Biochemist: The surface our binder covers is a stretch of beta strands and adjoining loops on a bacterial FeS assembly SUF system protein. The binder is a helical miniprotein of 65 residues.

The target sequence is: MIKESSSENIQTSENTGNGNINTETIKEEVIKVLKTCYDPEIPVDVWELGLIYEIIPATNGDVMIVMTLTSPACPVAGILPGEIEQKVREHPMVKDCKVQLTFDPPWNQNMMSEVARLELGFM

The starting design is: GSSSNYFMAFAEAAYIIQTGYYEELDEGDRAEFQELMEEFVKDPESEELYERMERLLERVMRKYR

A model of the two together, with the target as the first chain:
Amino acid sequence: MIKESSSENIQTSENTGNGNINTETIKEEVIKVLKTCYDPEIPVDVWELGLIYEIIPATNGDVMIVMTLTSPACPVAGILPGEIEQKVREHPMVKDCKVQLTFDPPWNQNMMSEVARLELGFM
Amino acid sequence: GSSSNYFMAFAEAAYIIQTGYYEELDEGDRAEFQELMEEFVKDPESEELYERMERLLERVMRKYR
Repeated sequence: MIKESSSENIQTSENTGNGNINTETIKEEVIKVLKTCYDPEIPVDVWELGLIYEIIPATNGDVMIVMTLTSPACPVAGILPGEIEQKVREHPMVKDCKVQLTFDPPWNQNMMSEVARLELGFM
Repeated sequence: GSSSNYFMAFAEAAYIIQTGYYEELDEGDRAEFQELMEEFVKDPESEELYERMERLLERVMRKYR
């Protein structure tokens, strides 16, 4: 007789890792880290610049970040994703981090937060 | 542990499509890729989504080689 909890009604002693609270907290903590990461050309953090399209946490602490760059042709732009991966991976709640770079949709200035636009004098 | 073998494997397949093929995808393949990414946001540890993304990668590699 198989005693696997195939019913998906599992009440294990490990209920601290149960779900949305941990992933929402991981996402909030990752956002704080991203606010310390800066674009090499524009002196505004990557979060306020609107470079971060998605933050996708897994329950085990793996994280995928979907992001873009202000200039896809710049060789220095290849450094920013790696810096973000390393900084996010250093957070105690994060087990591993992978950055996925996309240019669809392409970034534009309207993706910046109002705070960033004020700091750069666009308002 | 990385109990999310499907999570990181999905991420790797998506990375290959995005960096190697994305400019050449027709509208249908691009829409399927985008749908898979949207569904991944909702259920990122899904074996089924990993399998669908892997199949998309294999099709794209054959179609655009």

How do the two fit together?

Structural biologist: Every structure and binding change here comes from computation, with nothing measured at the bench. The binder's first helix lies across the strands, meeting target residues that include Ile56, Met64, Lys98 and Gln100. Its second helix and the following loop also reach the target, at Glu54, Ile56, Ala58, Thr59 and Asp104. Each step is compared with the baseline, the best design so far.

Biochemist: Does the variant with Gln18→Tyr and Glu45→Phe lose affinity for the target?

Structural biologist: Yes, predicted affinity falls sharply, and neither edit is kept. In the baseline, Gln18 on the first helix rests against target Leu101 and hydrogen-bonds to Thr102. Binder Glu45, in the loop, touches target Ala58 and hydrogen-bonds to the side chain and backbone of Thr59. The variant has no reliable pose. Bulky rings probably suit these polar sites poorly, but either edit could be responsible.

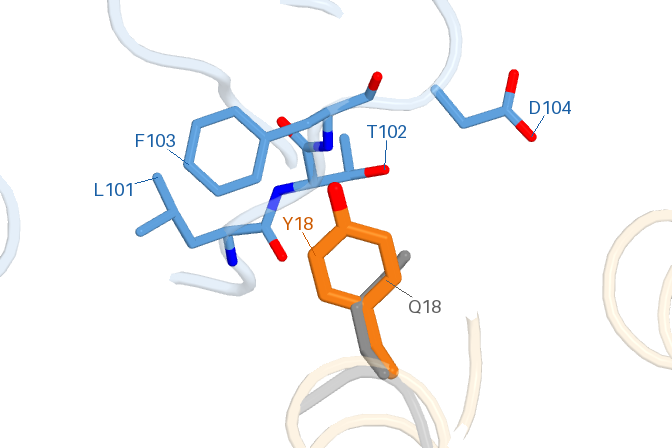
Gln18→Tyr overlaid on the baseline pose, with the old side chain gray, the new one orange, and target Leu101, Thr102, Phe103 and Asp104 blue. Here and below, any dashes link polar atoms that lie close in one sampled model; some don't hold up in repeat predictions, and the text doesn't count them.

Biochemist: How does Phe7→Ala look for binding?

Structural biologist: Poor; predicted binding deteriorates greatly, so Phe7 stays. From the first helix, its ring lies against target Ile56, Ala58, Asp62, Val63 and Met64, a mostly nonpolar patch. The alanine variant cannot be placed with confidence, presumably because a methyl group covers too little of that patch.

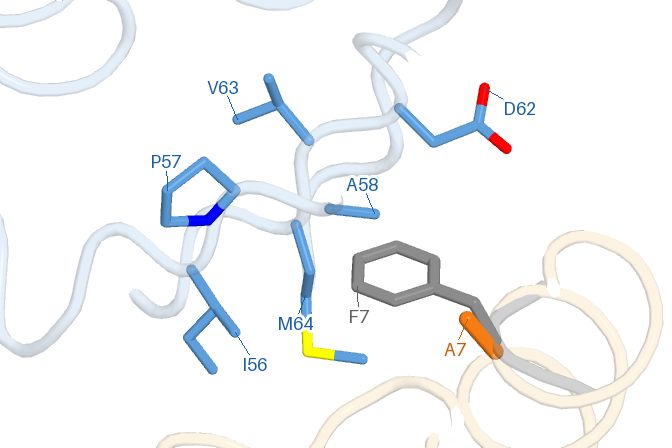
Phe7→Ala overlaid on the baseline pose, with target Ile56, Ala58, Val63 and Met64.

Biochemist: Predict the outcome of Ser4→Pro on complex formation.

Structural biologist: It is predicted to leave complex formation about the same, and the baseline stands. Ser4, in the binder's opening loop, only grazes target Asn60 and Asp62, and proline makes no lasting contact. Binder Asn5 gains a hydrogen bond to target Asp62, without evident benefit.

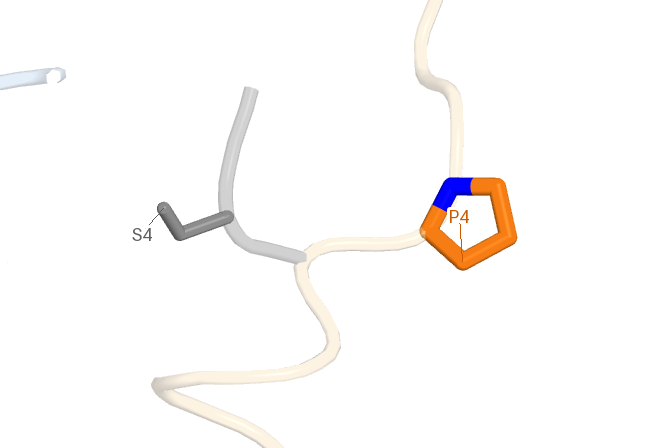
Ser4→Pro with the old binder overlaid on the new pose and no target residue near enough to draw.

Biochemist: Does the Phe40→Arg variant lose affinity?

Structural biologist: Yes, it is expected to lose affinity, so Phe40 remains. This second-helix residue leans on target Ile56 and Met64, which binder Phe7 also touches. With arginine the pose is uncertain. A charged group is probably a poor replacement for a ring against these hydrophobic side chains.

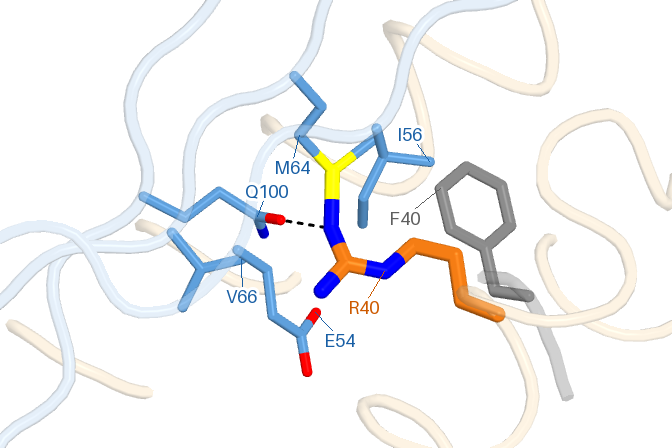
Phe40→Arg with target Glu54, Ile56, Met64, Val66 and Gln100.

Biochemist: How does Ala11→Lys look?

Structural biologist: Poor; modelled binding is far weaker, and the edit is dropped. Ala11, on the first helix, sits against target Lys98. The variant finds no convincing pose. I suspect that lysine crowds the site, and it may also bring two positive charges together.

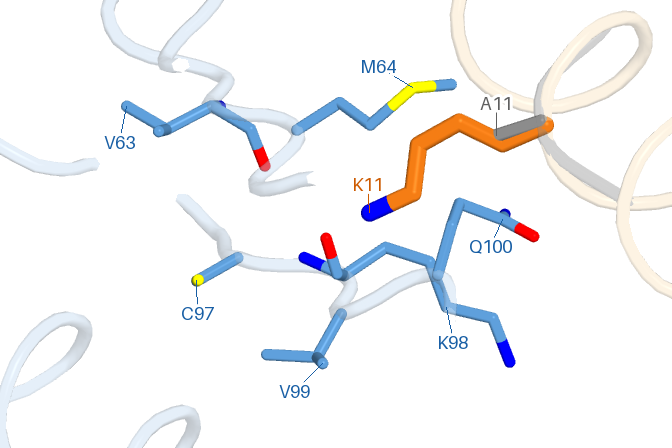
Ala11→Lys overlaid on the baseline pose, with target Met64, Lys98, Val99 and Gln100.

Biochemist: What is the prediction for complex formation with Met8→His?

Structural biologist: It is predicted to be strongly disfavoured, so Met8 is retained. That first-helix methionine lies against target Asp62, while the histidine variant has no dependable placement. A flexible chain may follow this surface better than a polar ring, though the contact alone hardly explains so large a loss.

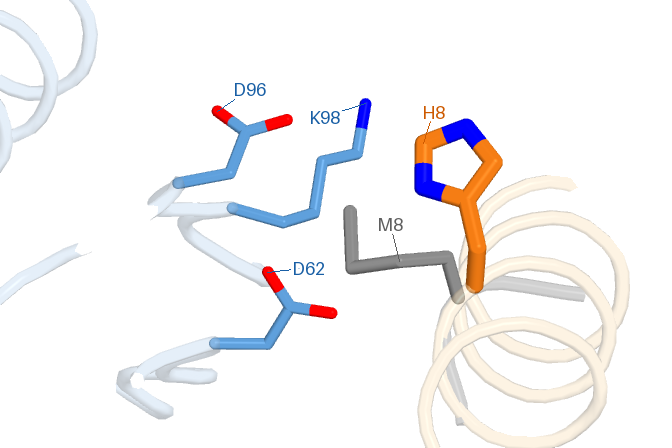
Met8→His overlaid on the baseline pose, with target Asp62, Asp96 and Lys98.

Biochemist: Does Ala14→Ser cost affinity?

Structural biologist: No, it gains predicted affinity and becomes the baseline. Ala14, on the first helix, scarcely reaches target Gln100, whereas serine hydrogen-bonds to it. Binder Ala11 also gains contact with target Met64. In exchange, binder Tyr15 loses its backbone hydrogen bond to target Gln100, and binder Gln18 leaves target Leu101. The hydroxyl plausibly helps by giving the target's amide a partner while adding little bulk.

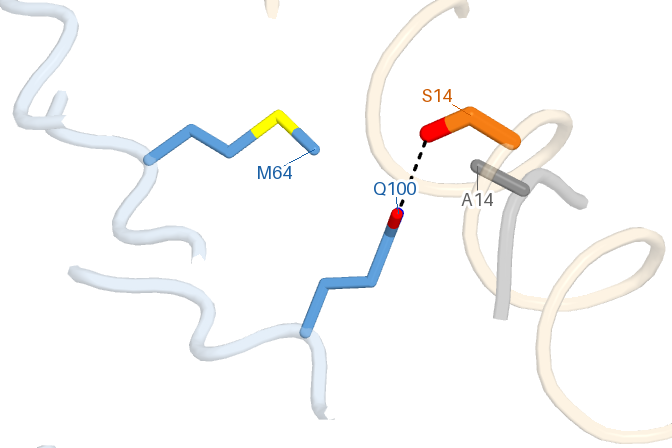
Ala14→Ser with target Met64 and Gln100.

Biochemist: How does Pro44→Met look for binding?

Structural biologist: Poor; computed binding worsens severely, and Pro44 stays. It sits in the loop after the second helix, against target Ile56. With methionine, no trustworthy pose emerges. Proline restricts the backbone, so it may hold this loop in a shape that fits the target.

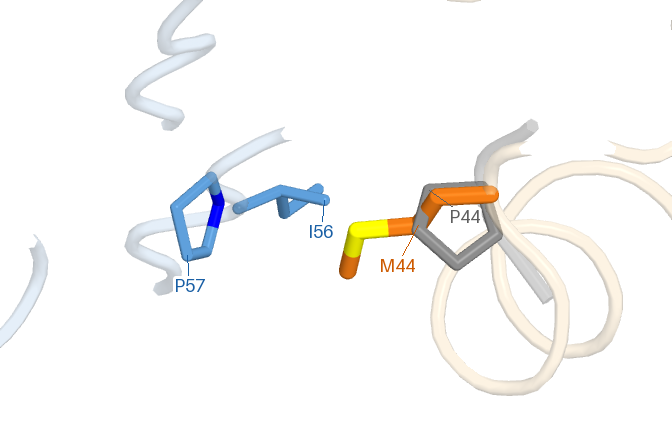
Pro44→Met overlaid on the baseline pose, with target Ile56 and Pro57.

Biochemist: Predict the effect of Phe7→Trp together with Phe33→Ile.

Structural biologist: Complex formation is predicted to be heavily disfavoured, and both edits are discarded. In this baseline, Phe7 covers its original patch plus target Pro57, while Phe33 on the second helix just brushes target Gln100. The variant's placement is unresolved. Tryptophan may be too large, or isoleucine may disturb the binder's own packing; this step cannot separate the two.

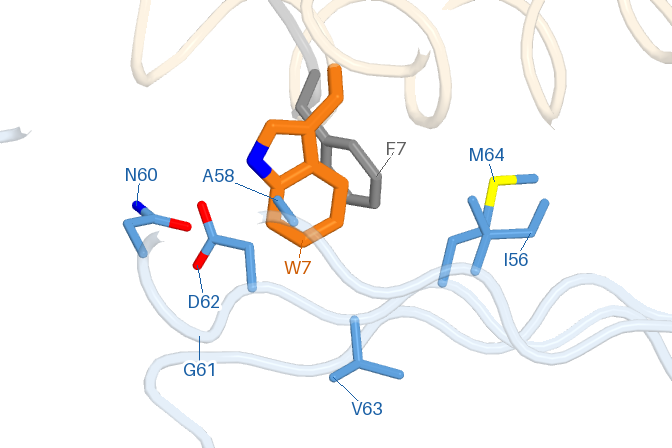
Phe7→Trp overlaid on the baseline pose, with target Ile56, Ala58, Asp62 and Met64.

Biochemist: Does the Gln34→Lys variant lose affinity?

Structural biologist: No, its modelled affinity rises, and Lys34 is carried forward. Gln34, on the second helix, hydrogen-bonds to target Asp104 in the starting design but makes only glancing contact in the baseline. Lysine forms a salt bridge with that aspartate. Its reach and positive charge probably suit this acidic spot on the target's loop.

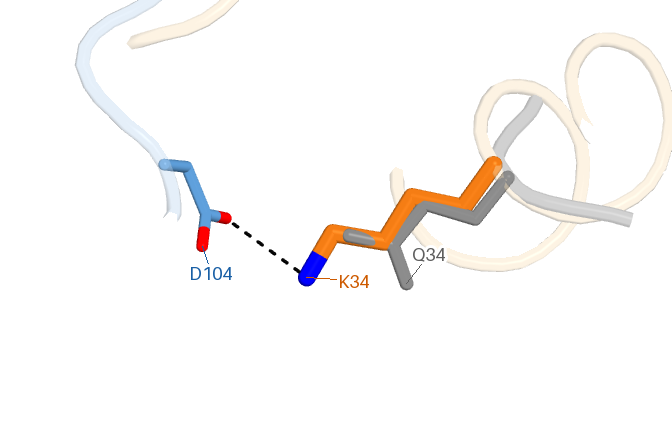
Gln34→Lys with target Asp104.

Biochemist: How does Thr19→Gln look?

Structural biologist: Promising: predicted binding improves, and Gln19 joins the baseline. Neither residue at this first-helix position makes a persistent contact with the target, so the contacts do not explain the gain.

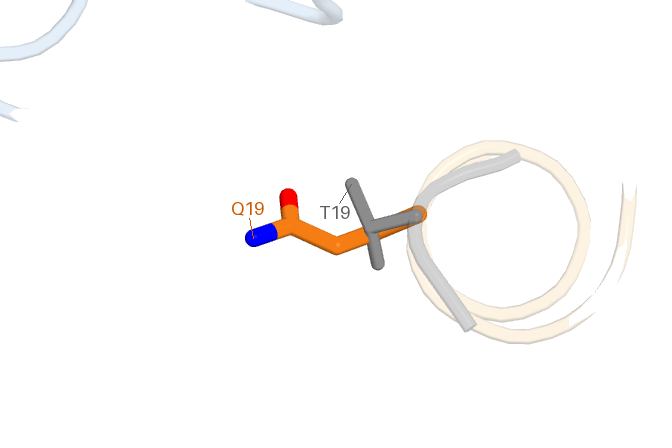
Thr19→Gln, with no target residue close enough to draw.

Biochemist: What should Val41→Lys do to complex formation?

Structural biologist: It is predicted to leave it essentially unaffected, so Val41 stays. On the second helix, valine touches target Glu54 and Ile56. Lysine keeps both contacts and adds a salt bridge to Glu54, while binder Phe10 picks up contact with target Met64. The cost of desolvating and ordering a lysine may cancel the attraction, so a new salt bridge need not mean a gain.

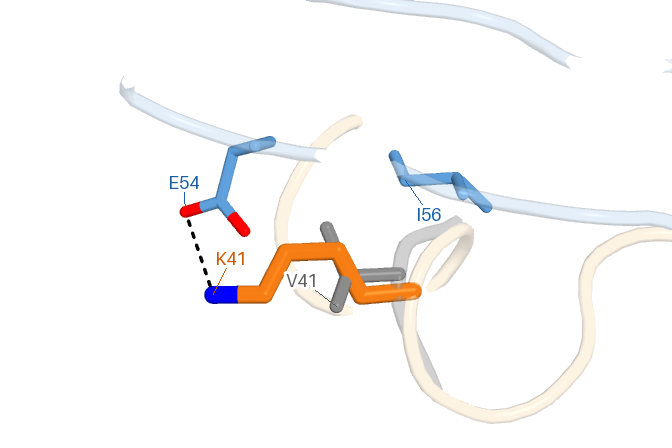
Val41→Lys with target Glu54 and Ile56.

Biochemist: Does combining Ser4→Pro with Tyr15→Ile lose affinity?

Structural biologist: No, the pair gains predicted affinity, and both edits enter the baseline. Tyr15, on the first helix, by now only skims target Val99 and Gln100, whereas isoleucine settles against both. Binder Ala11 loses contact with target Lys98, and neither Ser4 nor Pro4 holds on to the target. A compact, branched side chain may fit this strand better. Since Ser4→Pro alone is neutral on the starting design, Ile15 is the likelier contributor, but no step isolates it.

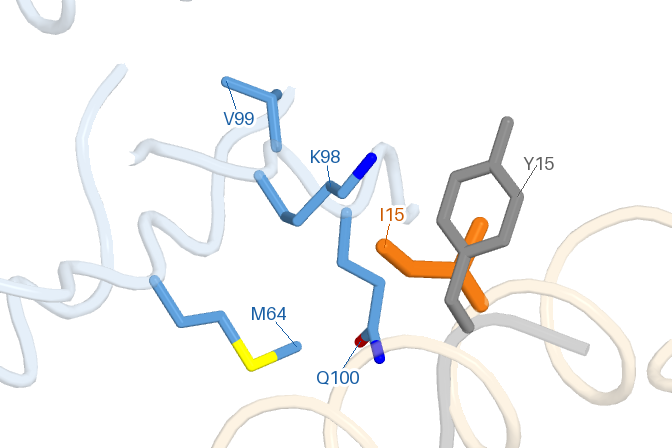
Tyr15→Ile with target Met64, Lys98, Val99 and Gln100.

Biochemist: How does Phe7→Leu look for binding?

Structural biologist: Poor; expected binding drops steeply, and the baseline is unchanged. Leucine still reaches target Ile56, Ala58, Asp62, Val63 and Met64, but misses Pro57, and the binder shifts. Its Ile15 loses target Val99, and its Phe40 loses target Ile56 and Met64. Hydrophobicity alone seems insufficient here: the phenyl ring's shape may set how both helices sit.

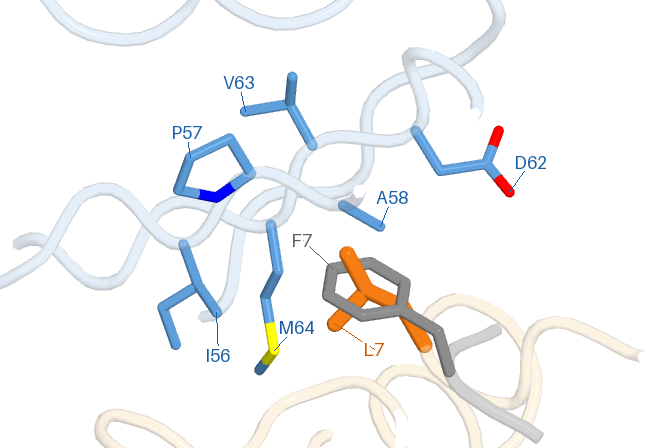
Phe7→Leu with target Ile56, Pro57, Ala58 and Met64.

Biochemist: Predict the outcome of Phe7→His.

Structural biologist: Complex formation is predicted to be strongly disfavoured, so the edit is set aside. Where phenylalanine covers the patch around target Ile56, Ala58 and Met64, histidine yields no reliable arrangement. Its ring is aromatic but smaller and more polar, which probably suits that surface badly.

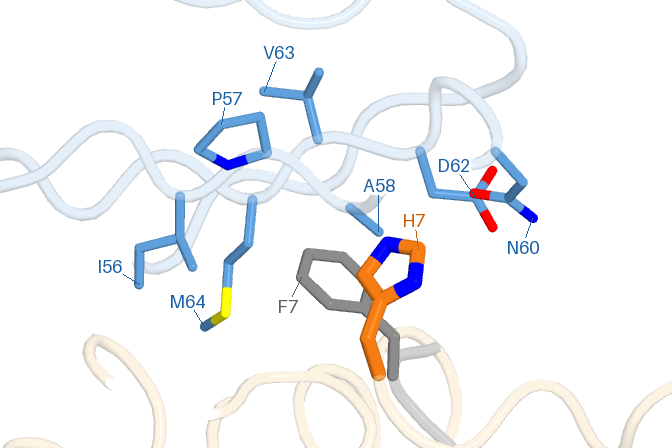
Phe7→His overlaid on the baseline pose, with target Ile56, Pro57, Ala58 and Met64.

Biochemist: Does the Ala11→Phe variant lose affinity?

Structural biologist: Yes, the predicted loss is large, and Ala11 stays. In the baseline it touches target Met64. Phenylalanine also reaches target Val66, Lys98, Val99 and Gln100, but binder Ile15 loses its contact with Val99. Since lysine fares badly here too, the shared problem is probably bulk where the helix runs close to the strands.

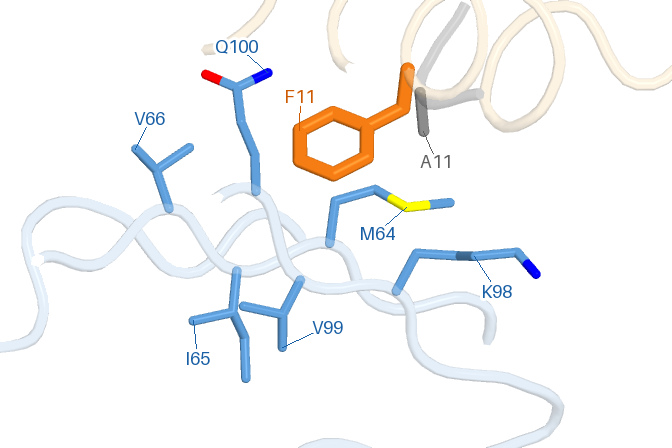
Ala11→Phe with target Met64, Val66, Lys98, Val99 and Gln100.

Biochemist: Which design comes out best overall?

Structural biologist: The one carrying Ser4→Pro, Ala14→Ser, Tyr15→Ile, Thr19→Gln and Gln34→Lys. It is predicted to bind far better than the start, with a confidently modelled interface.

Its sequence is: GSSPNYFMAFAEASIIIQQGYYEELDEGDRAEFKELMEEFVKDPESEELYERMERLLERVMRKYR

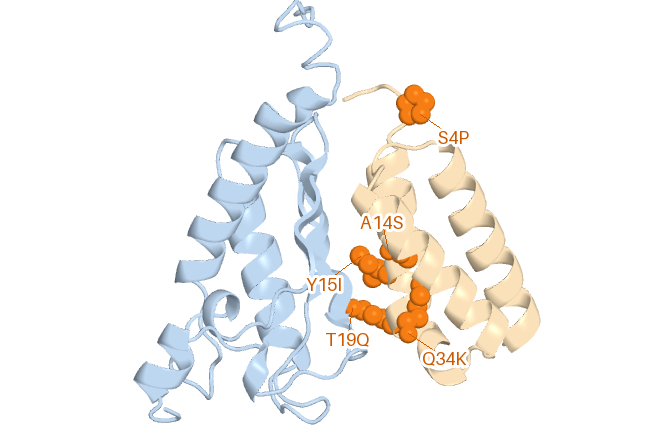
The whole final complex, with the target pale blue, the binder pale orange and the side chains that differ from the start as orange spheres.

Biochemist: So what does this target want from a binder?

Structural biologist: The predictions favour a closely fitted nonpolar cover over target Ile56 and Met64. On the binder, that means phenylalanine at positions 7 and 40 and a small alanine at 11, supported by Met8 and Pro44. Position 41 accepts valine or lysine, and isoleucine at 15 appears to suit target Val99 and Gln100.

Around that centre, they favour matched polar partners: binder Ser14 for target Gln100, and binder Lys34 for target Asp104, which binder Tyr22 also hydrogen-bonds. Binder Gln18 and Glu45 bond to target Thr102 and Thr59 respectively. Glutamine at binder position 19 is favoured without a clear structural reason.

They argue against alanine, leucine or histidine at binder position 7, bulk at 11, histidine at 8, arginine at 40, methionine at 44, and aromatic rings at 18 and 45 together. Extra contacts alone do not ensure better predicted binding; the predictions favour preserving the fit of the hydrophobic centre and refining the positions around it.